Changing side chains on a minibinder for glutathione-specific gamma-glutamylcyclotransferase

The starting design is a 63-residue minibinder that rests three helices and a short tail against its target, glutathione-specific gamma-glutamylcyclotransferase. All structures and binding effects here are computed, not measured.

Target sequence: MSHEIWIFGYGSLVWRPAFPFQRQHPGYIVGWARRFWQGSTDHRGVPGAPGRVVTLVESPGHRCWGMAYEVAHHQLAEVLDILDFREQGGYVRHDLPLYLSGDEQRPRSATVYVAAADNPSYLGPASLPDIAHQIRASRGPSGPNIDYVLRLAEALSAMQAEDEHVHELAGLLREPILAETG

Starting design: SDLEEVHSLFVKYVKEVTKEFPGFTPIEILKIVLPKVLKDVKGNKNKERIAKKLFDNLMEVNR

This is the structural model for those sequences.
């Protein structure tokens, strides 16, 4: 009897997998919302001036689209080791029901990394204009924070996935800024 | 596959370097690990390319 092993990405994993996988497939989880409420002090910001990246928060009935990666059984331990290493700054593993696009009546179980509620980098809710303002001002070793948001929005559009939070934020970031000299 | 082999090298060296430098951040550890992986695959252009790509991706996993 063979059981599929899935890892679900909703942030940078949507376009930047860092491990071997057998398949990738668009899918969603239910009851969680993607929010730019997690700070980044090491890649999209710096200590003392954090950028914003995504985490998941509980939101009953909400559908969160992302990319699912099927991992071979013999590779799972190493894949989880490297992901746990990278996410030791506040993300915790969850096992959640996963619904693959075009095969939704056969739900899977997926590993999903969620920032713990009171982790030291959690910035919490803010208005979309305030989030956009912070993102425009933030950059880190991986480049400007705005590039993270726009790449996530592009990746979601490429899989024909809707996310009002990401869509509205990307829209604000694409608007011209009036009246800065120079 | 070359991806599986290079990924296993990263896992190996991450564990070794983390044990040696337990107070280092993941970013600091990865910067030490990359040269070790590149040394192990020196002379294989495809594995070198994969190592650099995995490094870049690991620098931003789950964000």
């Amino acid at each position: 009897m063979s059981h599929e092993i899935w890892i679900f990405g909703y942030g940078s994993l949507v376009w930047r997998p860092a491990f071997p996988f057998q398949r990738q497939h668009p899918g969603y989880i239910v009851g969680w919302a993607r929010r730019f409420w997690q700070g980044s002090t090491d890649h999209r910001g710096v200590p003392g001036a954090p950028g914003r990246v995504v985490t998941l928060v509980e939101s009953p009935g909400h559908r969160c689209w992302g990319m699912a990666y099927e991992v071979a059984h013999h590779q799972l331990a190493e894949v989880l080791d490297i992901l746990d290493f990278r996410e030791q700054g506040g993300y915790v593993r969850h096992d959640l029901p996963l619904y693959l696009s075009g095969d939704e009546q056969r739900p899977r179980s997926a590993t999903v990394y969620v920032a713990a509620a009171d982790n030291p980098s959690y910035l919490g809710p803010a208005s979309l204009p305030d989030i956009a303002h912070q993102i425009r001002a933030s950059r880190g070793p991986s480049g400007p924070n705005i590039d993270y948001v726009l790449r996530l929005a592009e990746a979601l559009s490429a899989m024909q996935a809707e996310d009002e939070h990401v869509h509205e934020l990307a829209g604000l970031l694409r608007e011209p800024i009036l009246a800065e000299t120079g | 596959s070359d991806l599986e082999e290079v990924h296993s090298l990263f896992v190996k060296y991450v564990k070794e370097v983390t044990k040696e430098f337990p107070g280092f951040t993941p970013i600091e550890i990865l910067k030490i690990v990359l040269p070790k992986v590149l040394k192990d695959v020196k002379g294989n252009k495809n594995k070198e390319r994969i190592a650099k790509k995995l490094f870049d991706n690991l620098m931003e996993v789950n964000r």

The binder's first helix lies along target P20 and the target helix bearing E78, D81 and I82. Its second helix covers target F85, and its third crosses target R16 and A18. Each step changes binder residues in the baseline, the best design so far.

Step 1 is E60D/R63M. Binder E60 forms salt bridges with target R16 and R44, while R63, at the tail's tip, only grazes the surface. Predicted binding is stronger, and this becomes the baseline. D60 keeps both bridges, and M63 settles against target Y10, L13, E87, Y91 and Y113, with a backbone hydrogen bond to target G11. This largely aromatic pocket probably suits methionine better than charged arginine, though either change may contribute.

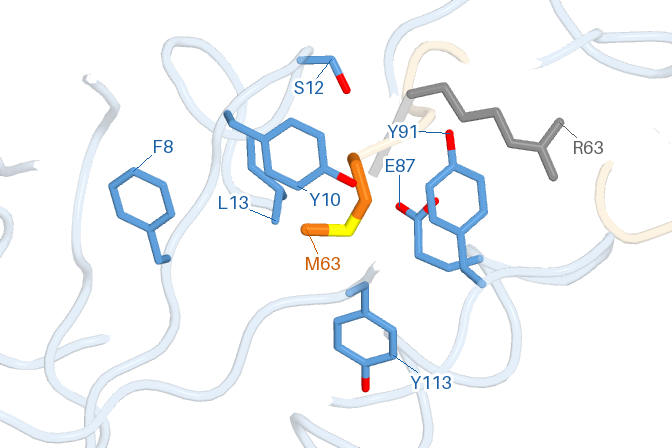
R63M near target Y10, L13 and Y113, with the old side chain gray, the new one orange and target residues blue. These views use one predicted model apiece and draw its polar contacts as dashes; only those that persist from model to model count as bonds in the text.

Step 2 tries E4R/D56N. On the first helix, E4 hydrogen-bonds to target Q75; on the third, D56 hardly reaches target R16. The pair is predicted to impair binding and is dropped. R4 bonds to target H74 instead, and N56 stays peripheral. Losing the Q75 bond or making the binder more positive could be responsible.

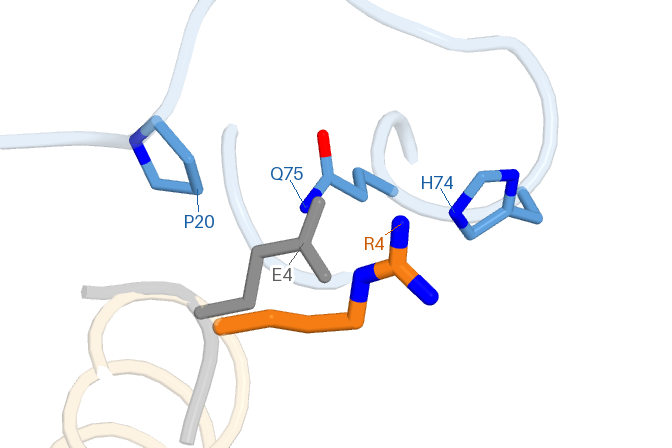
E4R beside target P20, H74 and Q75.

In step 3, L3I/M59Y, the binder's leucine rests on target P20 and its methionine bonds to target S142 through the backbone. The modelled interaction gets weaker, so the baseline stands. Both contacts survive, and Y59 adds a backbone bond to target H43, which leaves the decline unexplained.

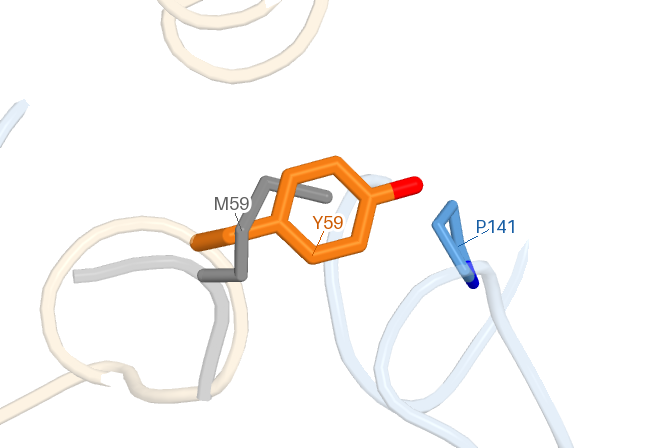
M59Y near target P141.

Step 4, L30M/D60Y, replaces a leucine lying against target F85 and the aspartate paired with target R16 and R44. It is expected to reduce affinity greatly and is discarded. M30 still meets target F85. Y60 leans on both arginines but cannot form salt bridges, so the missing charge is the likely cost.

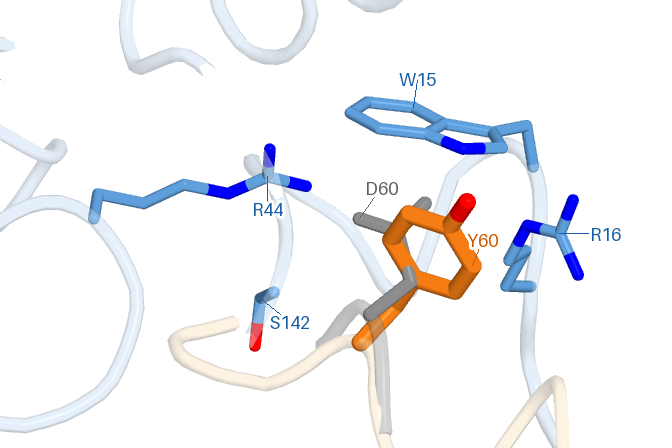
D60Y among target W15, R16, R44 and S142.

Step 5 makes L30E/D60N at the same contacts with target F85, R16 and R44. Predicted binding is far weaker, and neither change is kept. N60 has aspartate's size but loses the bridges, while E30 puts a charge against the ring of target F85. Both steps suggest that position 60 needs an acid, although neither tests it alone.

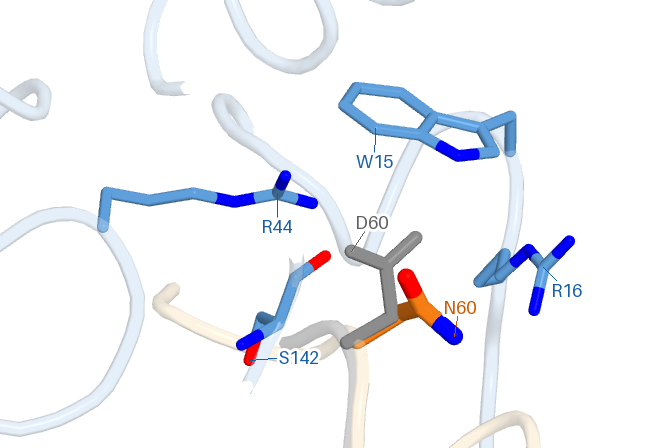
D60N beside target R16 and R44.

Step 6 introduces I27D/V61L. On the second helix, I27 touches target H43 and P141; in the tail, V61 touches target R86. The pair is predicted to be helpful and is carried forward. D27 hydrogen-bonds to target H43 and forms a salt bridge with target R86, despite the like charge of target D42 nearby. The longer L61 reaches target L13 and E87 as well as R86. New polar pairing and fuller packing may both matter.

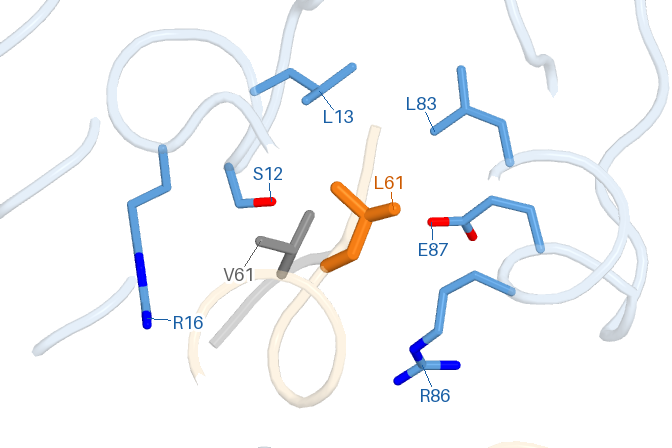
V61L among target L13, R86 and E87.

Step 7 is H7Q/V11M, on the first helix. H7 sits against target F19, P20, E78 and V79, and V11 against target E78 and I82. The modelled interaction gets much weaker, and the baseline is unchanged. Q7 trades target E78 and V79 for I82, M11 spreads onto target D81, and binder V14 and K15 lose packing. Removing a ring and crowding its neighbour may unsettle the helix.

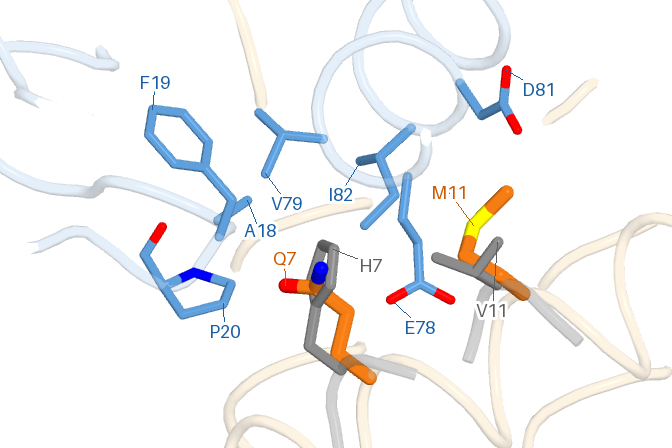
H7Q/V11M facing target F19, P20, E78 and I82.

Step 8, K15E/L61V, alters the lysine that bridges to target D81 and the leucine touching target L13, R86 and E87. It is predicted to be harmful and is set aside. E15 has no lasting contact, plausibly because acid now faces acid, and V61 only skims the target.

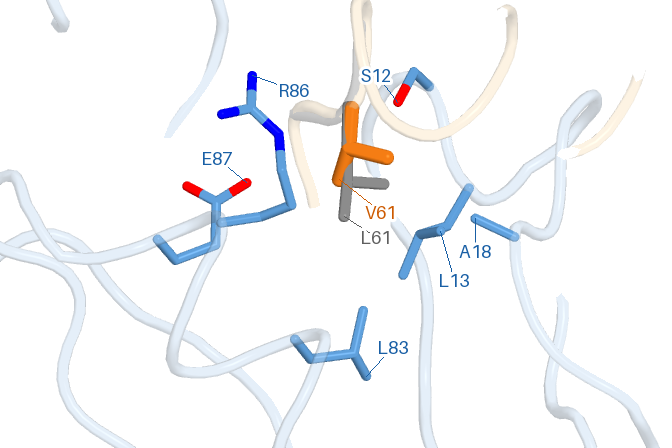
L61V near target L13, R86 and E87.

Step 9 tests L3M/D27E, where L3 touches target P20 and D27 pairs with target H43 and R86. Predicted binding is about the same, so the baseline stays. M3 adds target F19, while E27 loses both polar partners. Either gains and losses cancel, or those bonds are worth little so close to target D42.

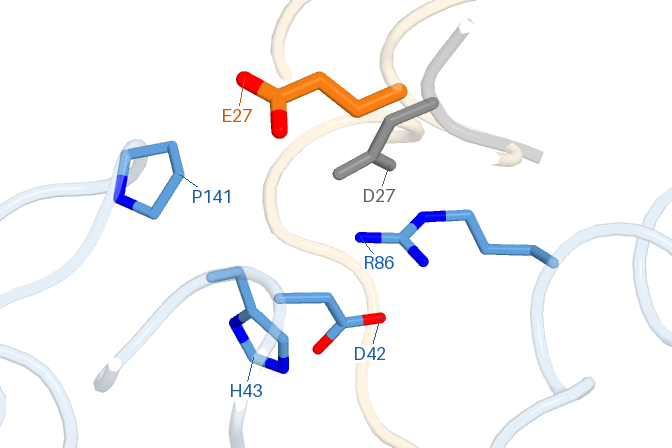
D27E near target D42, H43, R86 and P141.

In step 10, V11S/P26I, the binder's valine lies against target E78 and I82, and its proline against target F85. This is predicted to impair binding severely and is not kept. S11 retains its neighbours and I26 adds target R86 and Q88, but binder D27 loses its salt bridge. Small, polar serine probably covers target I82 poorly, and replacing proline may shift the second helix.

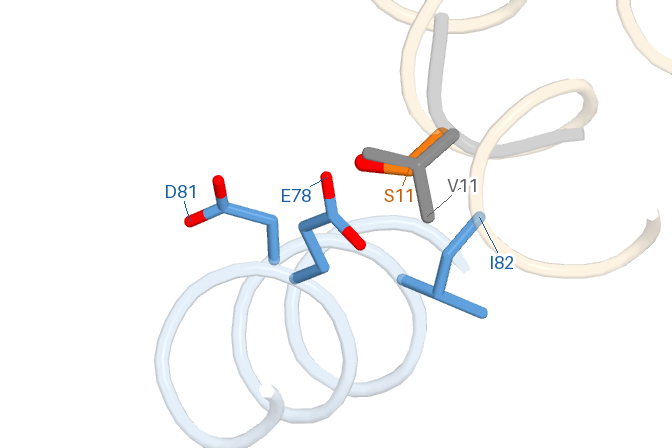
V11S beside target E78, D81 and I82.

Step 11 makes E4Q/N62R. E4 hydrogen-bonds to target Q75, and N62 fits against target V53 and Y148, bonding to target Y91 and Y148. The pair is expected to reduce affinity and is dropped. Q4 loses its hydrogen bond. R62 leaves the asparagine's niche for target D42 and H43, gaining a salt bridge that may not repay the lost fit and its closeness to positive target R86.

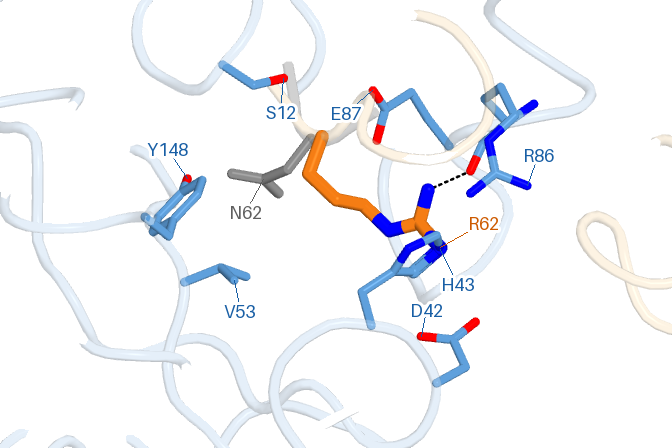
N62R among target D42, H43, R86 and Y148.

Step 12 is D27S/L58K. D27 pairs with target H43 and R86, while L58, on the third helix, lies against target A18 and I82 and bonds through its backbone to target R86. Predicted binding is much weaker, leaving the baseline in place. S27 bonds to target D42 and K58 to the backbone of target A18, but both links to target R86 disappear. The new bonds probably cannot offset placing a charge on a hydrophobic patch.

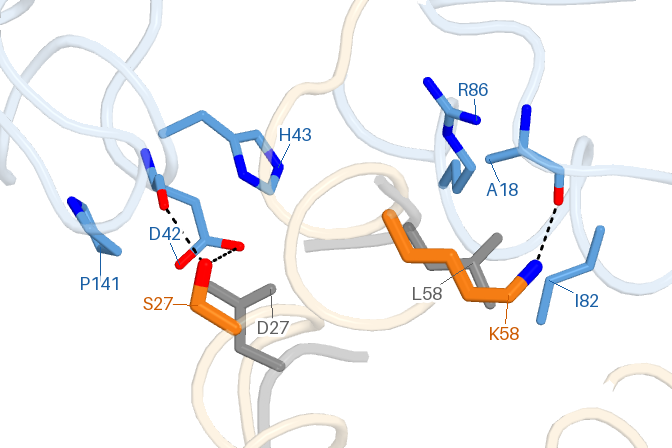
D27S/L58K with target A18, D42, I82 and R86.

Step 13 tries H7F/M59I. H7 contacts target F19, P20, E78 and V79, and the backbone of M59 bonds to target H43 and R86. The changes are expected to enhance affinity and join the baseline. F7 keeps the histidine's partners and adds target I82, while I59 preserves the backbone bonds. Glutamine also reached target I82, so the likelier advantage is a hydrophobic ring spanning the whole patch, though I59 may share the credit.

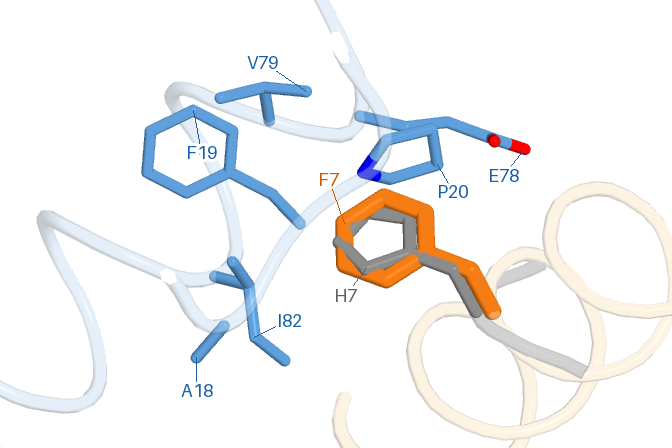
H7F among target F19, P20, V79 and I82.

Step 14, P26L/L58A, replaces the proline touching target F85 and Q88 and the leucine between target A18 and I82. It is predicted to be very harmful and is discarded. L26 keeps only target F85, and A58 loses both hydrophobic partners. Alanine seems too short here, although the proline's rigidity may also be missed.

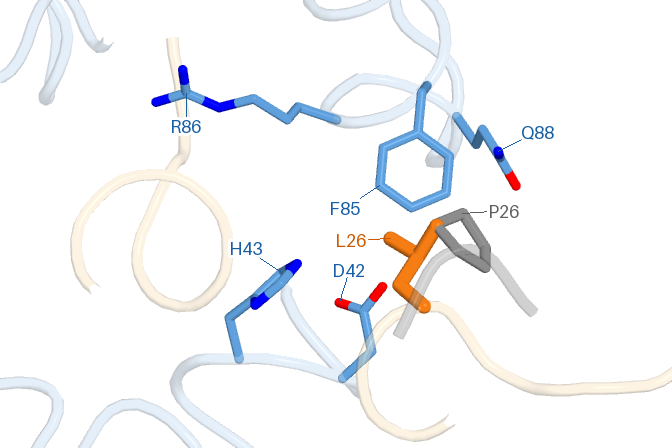
P26L beside target F85, R86 and Q88.

In step 15, L54Q/N62G, the binder's leucine covers target A18 and its asparagine meets target V53 and Y148. The modelled interaction gets weaker, and the baseline holds. Q54 swaps packing for a hydrogen bond to the backbone of target A18, and G62 retains only a backbone bond to target S12. Lost side-chain packing at either site is a plausible cause.

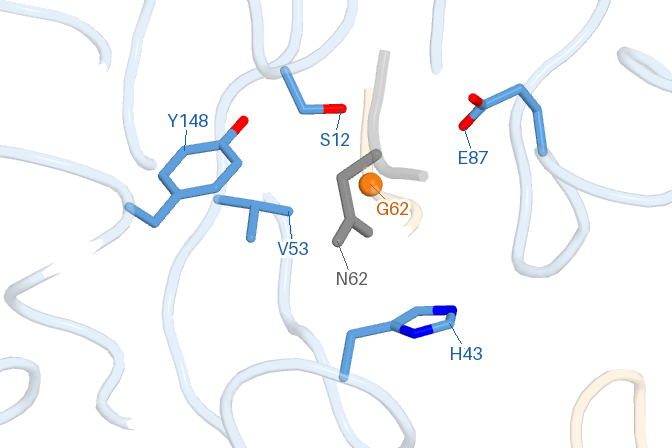
N62G near target S12, V53 and Y148.

Step 16 is L3I/N57T. L3 touches target P20, while N57 lies against target R16 and A18 and bonds to the backbone of target P17. The pair is predicted to be harmless but brings no clear gain and is not adopted. I3 keeps its contact, and T57 bonds to target R16 instead, apparently a fair exchange.

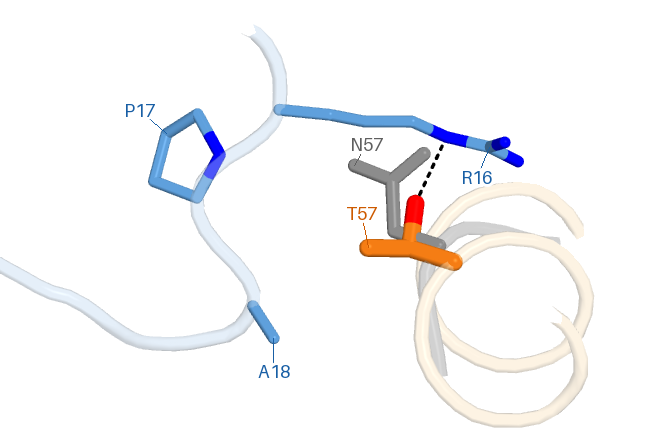
N57T beside target R16, P17 and A18.

The best design is the baseline from step 13, which carries H7F/I27D/M59I/E60D/V61L/R63M. Its predicted binding is far stronger than that of the starting design, and its interface is modelled with confidence.

Final design: SDLEEVFSLFVKYVKEVTKEFPGFTPDEILKIVLPKVLKDVKGNKNKERIAKKLFDNLIDLNM

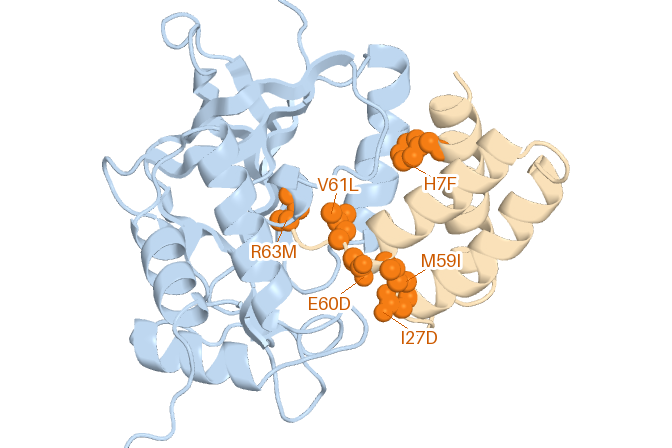
The final complex, with the target pale blue, the binder pale orange and side chains that differ from the start as orange spheres.

Because the changes came in pairs, the preferences of single positions are inferences. The predictions favor a hydrophobic face over target A18, F19, P20, I82 and F85, built from an aromatic ring at binder position 7, compact valine at 11, proline at 26 and leucines at 30, 54 and 58. They also favor a closely fitted tail, with leucine at 61 reaching target L13, asparagine at 62 against target V53 and Y148, and methionine at 63 among the target's tyrosines.

Around these contacts, the predictions favor an acid at binder position 60 for target R16, lysine at 15 for target D81 and glutamate at 4 for target Q75. Binder positions 3, 27 and 57 appear to tolerate similar side chains. The changes to avoid are those that neutralize position 60, shrink or charge position 58, or put polar groups on the hydrophobic face, even when they offer a new hydrogen bond.